# Antibody substitutions against a glyoxalase-like domain-containing protein

Target, a glyoxalase-like domain-containing protein from Actinomycetes: MSEDQTRPVPADESRVRIGGVVIDANDLDLLTGFWSALLGRPVTRREPEWVSLGPDLALQLVPERRTVKNRIHLDLVADDLERASARAARLGASPVGPLHEDLWQVWQDPEGNEFCLCRS

Starting Fv (heavy chain H: and light chain L:, each numbered sequentially): VH: EVQLLESGGGLVQPGGSLRLSCAASGFTFDIHFMSWVRQAPGKGLEWVSAISFNGSSTYYADSVKGRFTISRDNSKNTLYLQMNSLRAEDTAVYYCAKIDRETWALDFWGQGTLVTVSS VL: DIVMTQSPDSLAVSLGERATINCKSSQSLFSEFKKVDRLAWYQQKPGQPPKLLIYWASTRASGVPDRFSGSGSGTDFTLTISSLQAEDVAVYYCQQYITNVWTFGQGTKVEIK

Folding the sequences together gives this model.
């Protein structure tokens, strides 16, 4: 098979696809402000415990705090890593650890959710 | 059993201030949003304010923005409403209400405390 | 802001007869997240605090008699009391909770005819 990552699902089976990513938030307004501004995405739906930032990203209000390292995170590609990093910091993110290979760095949003900023 | 007990109501002159309290028991307070709802004598229900689990977000009806401040102390299982610059139209019974974690409806209400703003 | 309008303002119904209360919202109350309408009905008997009857437009709260039913979707909702009892004399309120601004209708008073 020449497609190294995928093959078609047989017609008689249910197909599964990634519909989006949901970020858990303790302060929904705070994290909405951060992620909306960082990604340049408008709020497309807002409910008491749910905010959508377009069709594939949402925030969900939860009472439990993060107590351990995230086991899944977003890789965000920046056109200009230095400028994106400065902007992320102004928005309330914090770097975690070094800039790896001059290419990427782990960051935390204002509630400690981890993501990477990556050079394009 | 869920119980909500309001206190701190009374008679106050226009321009004055009052602080309402609501003692909560019978549920896990710090994972529920809480709300204040008021009812002027002979009138319908008017939502006043709501507050998030840890108090980081607060929401207000336009009629009270800038004058009322909702807060909570999760270590004491207590909800508060600081009411400043009171007006005659603020005269009402003030209810403390619990926002249900799953449905987000106001599933339990206290008995209310009367606030009268009059010269 | 979302405006909630009830009709009628008052209603007199004979014991055992059907009472019907309508509620209209200025915007859809349908939750894309929960796939239900975020509308609640409350009962307030004389001298008492309000009590939750119906949530998600049509789901009865625990302990609410089955003569109470909610229906409707989007912007148009109905509370029905299929066989009015003496203890159902109260003011009934609809309320939206699709936003962080919980808005009530003006209320409908139900009396025995």
């Amino acid at each position: 098979m020449s497609e190294d990552q995928t093959r078609p699902v047989p017609a008689d089976e249910s197909r599964v696809r990634i519909g989006g990513v949901v970020i858990d938030a303790n302060d929904l307004d705070l994290l909405t402000g951060f992620w909306s501004a960082l990604l340049g995405r408008p709020v497309t739906r807002r409910e008491p415990e749910w905010v959508s930032l377009g069709p594939d990203l949402a925030l969900q209000l939860v009472p439990e705090r993060r107590t351990v390292k995230n086991r899944i995170h977003l890789d965000l590609v920046a056109d200009d890593l230095e400028r994106a990093s400065a902007r992320a910091a102004r928005l309330g993110a914090s770097p975690v650890g070094p800039l790896h290979e001059d290419l990427w760095q782990v960051w935390q949003d204002p509630e400690g959710n981890e993501f990477c900023l990556c050079r394009s | 059993e869920v119980q909500l007990l309001e206190s701190g109501g009374g008679l106050v002159q226009p321009g004055g201030s009052l602080r309402l309290s609501c003692a909560a028991s019978g549920f896990t307070f710090d994972i529920h949003f809480m709300s204040w709802v008021r009812q002027a004598p002979g009138k319908g229900l008017e939502w006043v304010s709501a507050i998030s689990f840890n108090g980081s977000s607060t929401y207000y009806a336009d009629s009270v923005k800038g004058r009322f401040t909702i807060s909570r102390d999760n270590s004491k299982n207590t909800l508060y409403l600081q009411m400043n610059s009171l007006r005659a139209e603020d005269t009402a019974v003030y209810y403390c209400a619990k926002i249900d974690r799953e449905t987000w409806a106001l599933d339990f209400w206290g008995q209310g405390t009367l606030v009268t703003v009059s010269s | 802001d979302i405006v909630m309008t009830q009709s009628p303002d008052s209603l007199a119904v004979s014991l055992g007869e059907r009472a019907t209360i309508n509620c209209k919202s200025s915007q859809s109350l349908f939750s894309e997240f929960k796939k239900v309408d975020r509308l609640a009905w409350y009962q307030q008997k004389p001298g008492q605090p309000p009590k939750l009857l119906i949530y998600w437009a049509s789901t009865r709260a625990s302990g609410v008699p089955d003569r109470f039913s909610g229906s409707g979707s989007g912007t148009d909702f109905t509370l029905t009391i299929s066989s009015l009892q003496a203890e159902d004399v109260a003011v009934y309120y609809c309320q939206q909770y699709i936003t962080n601004v919980w808005t009530f209708g003006q209320g409908t008073k139900v009396e025995i005819k």

All structures and changes in binding described here are predicted, not measured.

## H:Ser56Val and L:Asn100Asp

Q: H:Ser56 hydrogen-bonds to target Asp27, and L:Asn100 grazes target Pro48. What happens with valine and aspartate in their places?

A: Predicted binding is weaker, so the starting design stays. H:Val56 rests against Asp27 without a hydrogen bond, two neighbouring bonds to target Asp29 disappear, and L:Asp100 only brushes target Arg46. The lost bonds may be responsible.

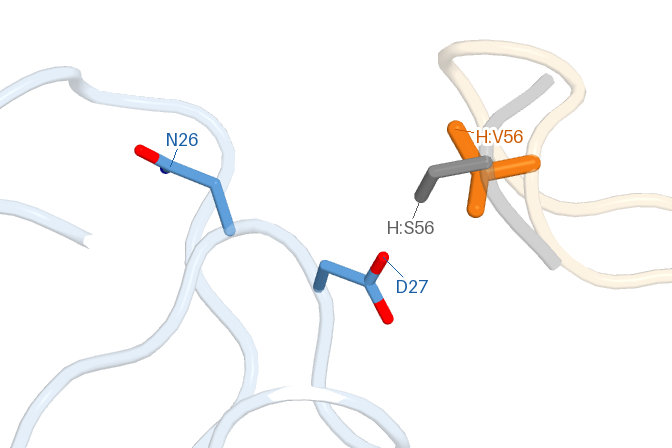
H:Ser56Val beside target Asn26 and Asp27, with the old side chain gray, the new orange and the target blue. Here and below, any dashes link polar atoms that lie close in one sampled model; the description keeps to bonds found in a majority of the models.

## L:Phe33Tyr and L:Ile98Leu

Q: L:Phe33 lies against target Glu49 and Trp50 and has a backbone hydrogen bond with Glu47, which L:Ile98 also touches. Do tyrosine and leucine matter?

A: The prediction is about level, and neither is kept. L:Tyr33 trades the backbone bond for one to target Gln60, perhaps an even exchange, while L:Leu98 preserves the packing.

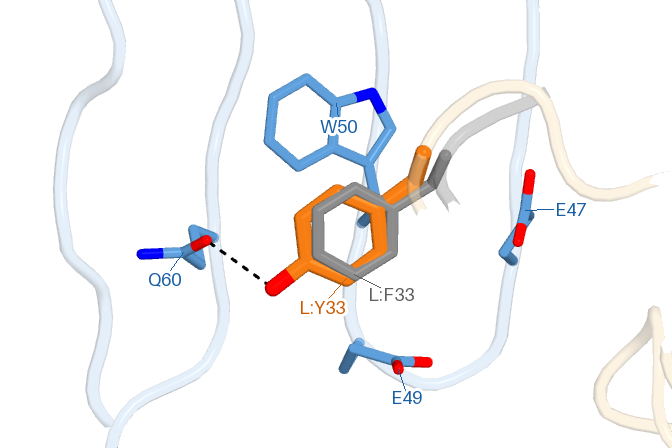
L:Phe33Tyr with target Glu47, Glu49, Trp50 and Gln60.

## H:Ser56Gln and L:Thr99Trp

Q: What if glutamine replaces H:Ser56, bonded to target Asp27, and tryptophan replaces L:Thr99, which skims target Pro48?

A: This variant comes out behind in the prediction. L:Trp99 leans on target Arg46, but H:Gln56 makes no bond to Asp27, and H:Ser57 loses its bond to target Asp29. As with valine, removing the small hydroxyl side chain seems to disturb this network.

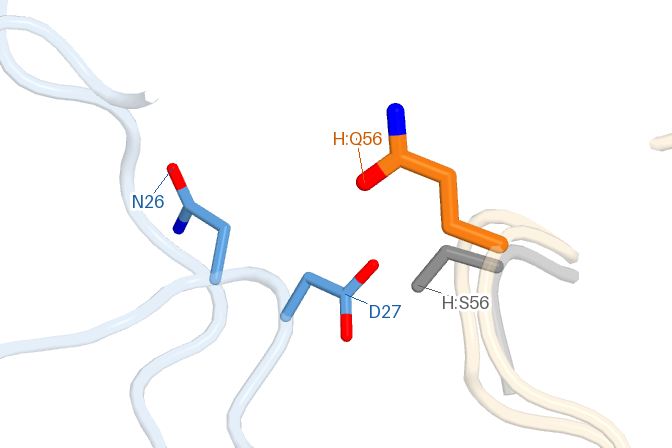
H:Ser56Gln near target Asn26 and Asp27.

## L:Ser31Tyr and L:Thr99Leu

Q: L:Ser31 hydrogen-bonds to target Glu47, while L:Thr99 hardly reaches Pro48. How do tyrosine and leucine fare?

A: The predicted loss is large. The complex cannot be modelled reliably, so the new contacts are unknown. Tyrosine may be too bulky for the serine's place.

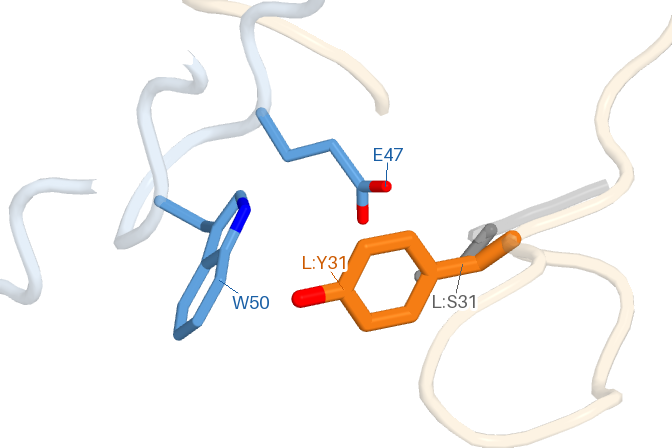
L:Ser31Tyr laid onto the earlier design's pose, with target Glu47 and Trp50.

## L:Ile98Val and L:Thr99Asn

Q: L:Ile98 sits against target Glu47, and L:Thr99 at the edge of Pro48. What do valine and asparagine change?

A: Predicted binding is much the same, and the starting design remains. L:Val98 gives up the Glu47 packing, and both new residues make only glancing contacts, suggesting that this packing contributes little.

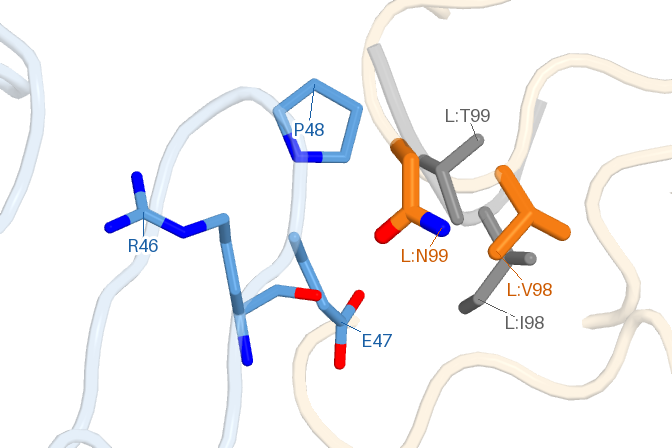
L:Ile98Val and L:Thr99Asn with target Arg46, Glu47 and Pro48.

## H:Ile31Gly and L:Arg38Pro

Q: H:Ile31 contacts target Pro63, and L:Arg38 forms salt bridges with target Glu47 and Glu49. What follows from glycine and proline?

A: The pair is expected to hurt greatly, and no dependable pose emerges. Proline cannot form those bridges, and either substitution could alter the shape of its loop.

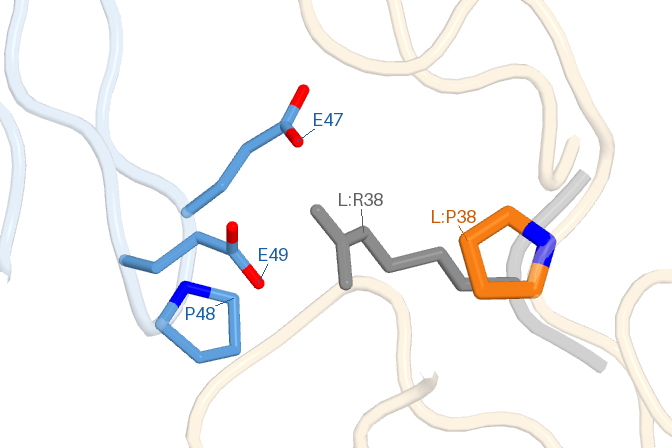
L:Arg38Pro with target Glu47, Pro48 and Glu49.

## L:Ile98Glu and L:Asn100Met

Q: Suppose L:Ile98, against target Glu47, becomes glutamate, and L:Asn100, just touching Pro48, becomes methionine. What is the effect?

A: This is predicted to impair binding. L:Met100 settles against Pro48, but L:Glu98 brings a negative charge close to Glu47, and the repulsion probably outweighs the packing.

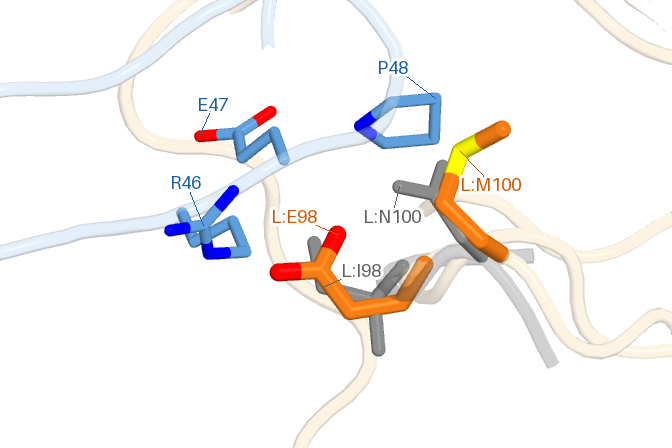
L:Ile98Glu and L:Asn100Met near target Arg46, Glu47 and Pro48.

## L:Asn100Trp and L:Trp102Tyr

Q: L:Asn100 grazes target Pro48, and L:Trp102 has no consistent target contact. How do tryptophan at the first and tyrosine at the second compare?

A: They come out ahead in the prediction, giving a new best design so far. Both rings meet Pro48, plausibly because aromatic faces pack well against proline. L:Glu32 also swaps a backbone bond with target Glu47 for a salt bridge to Arg45.

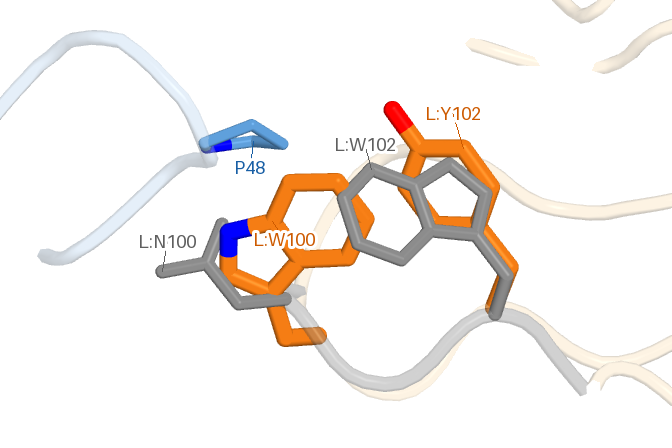
L:Asn100Trp and L:Trp102Tyr with target Pro48.

## L:Trp100Asp and L:Tyr102Phe

Q: With both rings on target Pro48, what if L:Trp100 becomes aspartate and L:Tyr102 phenylalanine?

A: The result is a predicted loss. Both replacements merely brush Pro48, and the L:Glu32 bridge to target Arg45 and the H:Tyr59 bond to target Asp29 vanish. Reduced cover of the proline likely contributes.

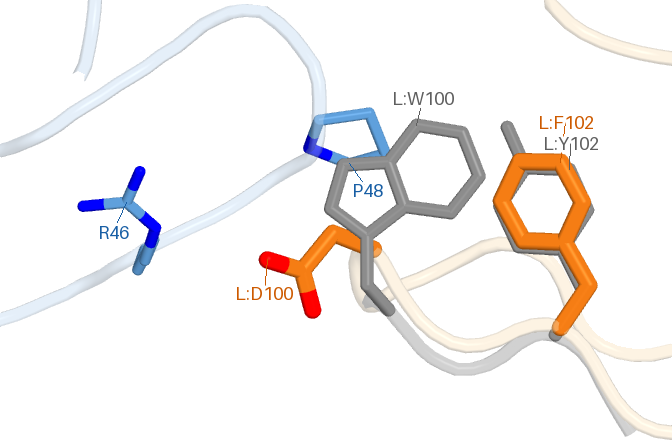
L:Trp100Asp and L:Tyr102Phe beside target Arg46 and Pro48.

## L:Glu32Gln and L:Ile98Val

Q: L:Glu32 pairs with target Arg45, and L:Ile98 contacts Glu47. Where do glutamine and valine leave the design?

A: It falls behind in the prediction. Backbone bonds to Glu47 return, but the salt bridge goes, as does packing by L:98 and L:Tyr102. Since valine is tolerated in an earlier variant, the missing charge is the likelier cause.

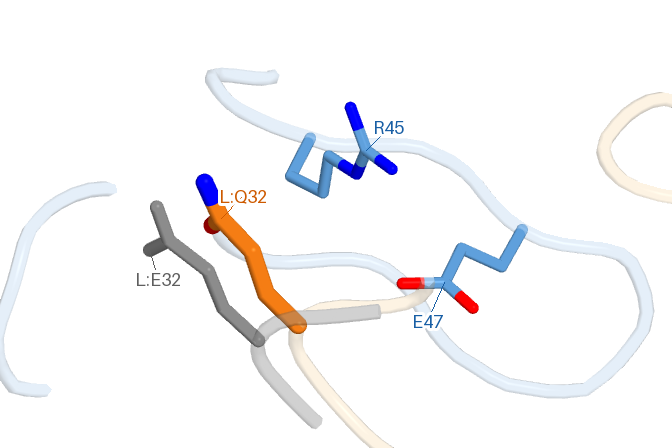
L:Glu32Gln with target Arg45 and Glu47.

## H:Ser56His and L:Arg38Tyr

Q: H:Ser56 bonds to target Asp27, and L:Arg38 bridges Glu47 and Glu49. What do histidine and tyrosine do there?

A: Predicted binding is far weaker. H:His56 scarcely reaches Asp27, and L:Tyr38 hydrogen-bonds to Glu49 alone. A neutral ring is probably a poor replacement for a positive charge between two carboxylates.

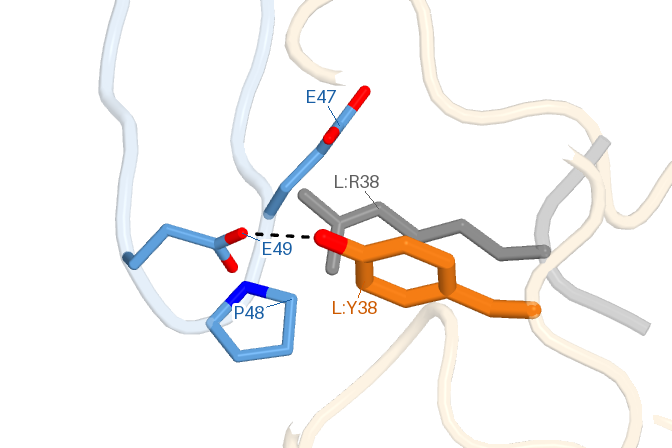
L:Arg38Tyr near target Glu47, Pro48 and Glu49.

## H:Ile31Thr and L:Arg38Lys

Q: How about threonine for H:Ile31, on target Pro63, and lysine for L:Arg38, between target Glu47 and Glu49?

A: This brings a predicted gain, and both substitutions carry forward. H:Thr31 still touches Pro63 and L:Lys38 keeps both bridges, while L:Tyr102 loses its packing on target Pro48. These contacts do not explain the gain.

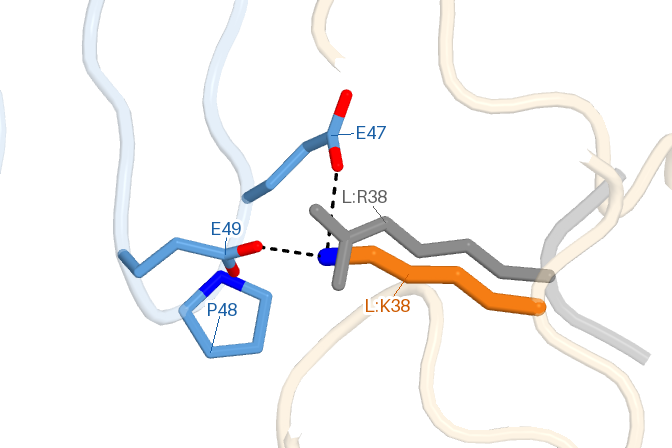
L:Arg38Lys with target Glu47, Pro48 and Glu49.

## L:Lys38Arg and L:Trp100Asn

Q: L:Lys38 bridges target Glu47 and Glu49, and L:Trp100 covers Pro48. What does restoring arginine and asparagine do?

A: The reversal is expected to hurt. L:Arg38 makes both bridges and L:Asn100 still meets Pro48, so the contacts offer no clear cause. Lysine may fit better, or tryptophan may bury more surface.

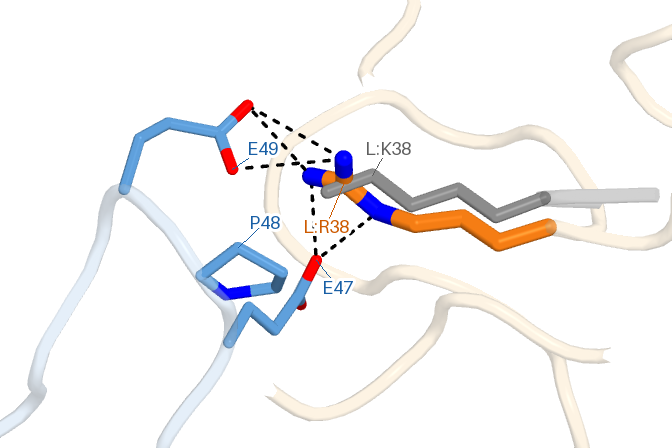
L:Lys38Arg beside target Glu47, Pro48 and Glu49.

## H:Phe33Thr and L:Val101Leu

Q: H:Phe33 rests on target Leu61, whereas L:Val101 has no lasting target contact. What comes of threonine and leucine?

A: They are predicted to improve binding and join the best design so far. Neither touches the target steadily, but H:Phe53 now reaches target Asn26, and H:Asn54 hydrogen-bonds to that residue's backbone. H:Ser56 exchanges its bond to target Asp27 for packing. Removing the ring may let the neighbouring CDR-H2 loop resettle.

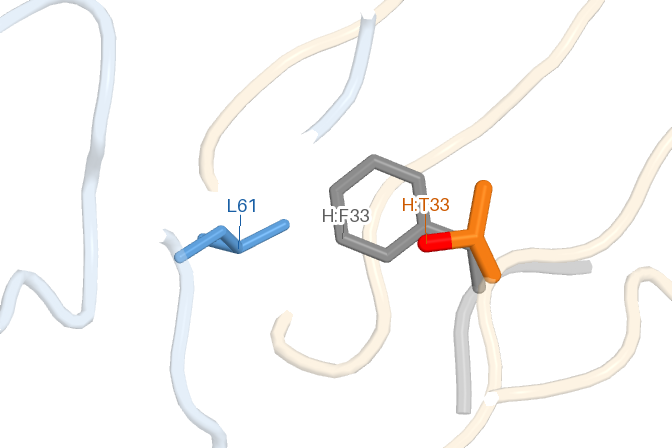
H:Phe33Thr with target Leu61.

## H:Trp104Thr and L:Lys34Leu

Q: H:Trp104 spans target Pro48, Glu49 and Leu61, and L:Lys34 skims Glu49. How does the variant with threonine and leucine do?

A: It comes out far behind in the prediction. H:Thr104 only grazes Glu49, and L:Leu34 makes no regular contact. Losing the broad indole surface probably matters most, though a positive charge near Glu49 goes too.

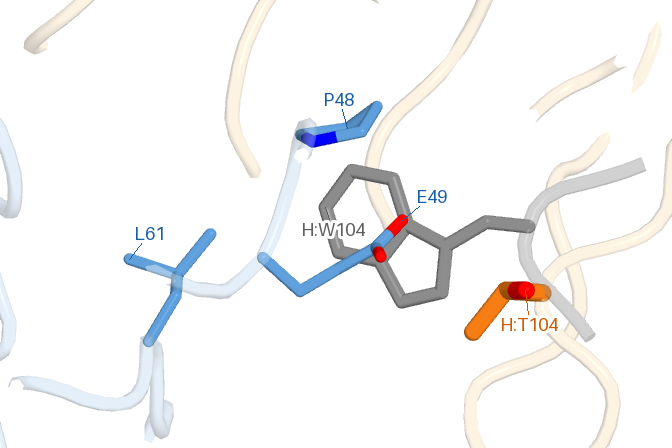
H:Trp104Thr with target Pro48, Glu49 and Leu61.

## H:Ser57Ala and L:Tyr102Glu

Q: H:Ser57 hydrogen-bonds to target Asp29, and L:Tyr102 again lies against Pro48. What happens with alanine and glutamate?

A: Predicted binding is weaker, so neither is kept. H:Ala57 lacks the bonding hydroxyl, and L:Glu102 loses steady contact with the target. Either could account for the result.

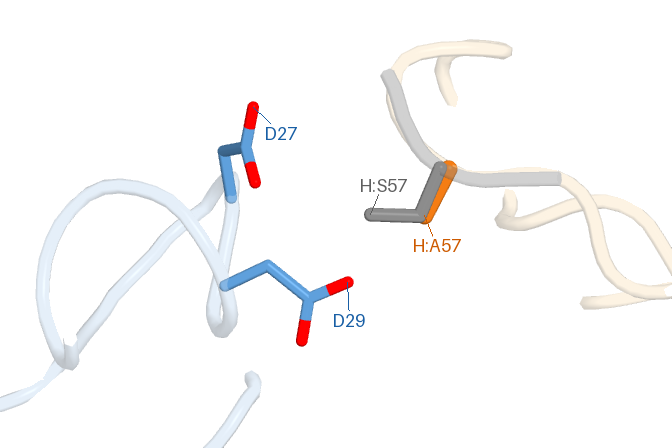
H:Ser57Ala near target Asp27 and Asp29.

## The resulting design and what the target favors

The best design overall: VH: EVQLLESGGGLVQPGGSLRLSCAASGFTFDTHTMSWVRQAPGKGLEWVSAISFNGSSTYYADSVKGRFTISRDNSKNTLYLQMNSLRAEDTAVYYCAKIDRETWALDFWGQGTLVTVSS VL: DIVMTQSPDSLAVSLGERATINCKSSQSLFSEFKKVDKLAWYQQKPGQPPKLLIYWASTRASGVPDRFSGSGSGTDFTLTISSLQAEDVAVYYCQQYITWLYTFGQGTKVEIK

It carries H:Ile31Thr, H:Phe33Thr, L:Arg38Lys, L:Asn100Trp, L:Val101Leu and L:Trp102Tyr. Predicted binding is far stronger than at the start, with a confidently modelled interface. The substitutions arrive in pairs, so individual credit is uncertain.

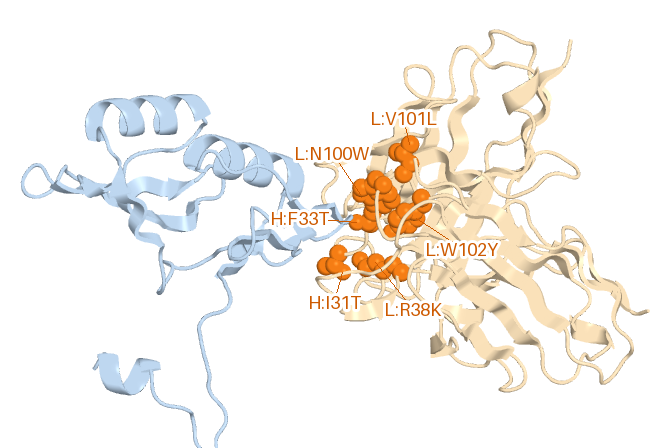
The final complex, with the target pale blue, the binder pale orange and the changed side chains as orange spheres.

The predictions favor a binder that surrounds the target from Arg45 to Glu49. That means a positive side chain at L:38, possibly best as lysine, for Glu47 and Glu49, an acid at L:32 near Arg45, and a small hydrogen-bond donor at L:31. Aromatic rings suit L:100, L:102 and H:104 around target Pro48, and L:33 beside target Trp50.

On the heavy chain, they favor hydroxyl side chains at H:56, H:57 and H:59 facing target Asp27 and Asp29, with H:Thr31, H:Phe53 and H:Arg101 against target Pro63. Predicted losses accompany acids at L:98, L:100 or L:102, a neutral L:38, extra bulk at L:31 or H:56, and a small residue at H:104.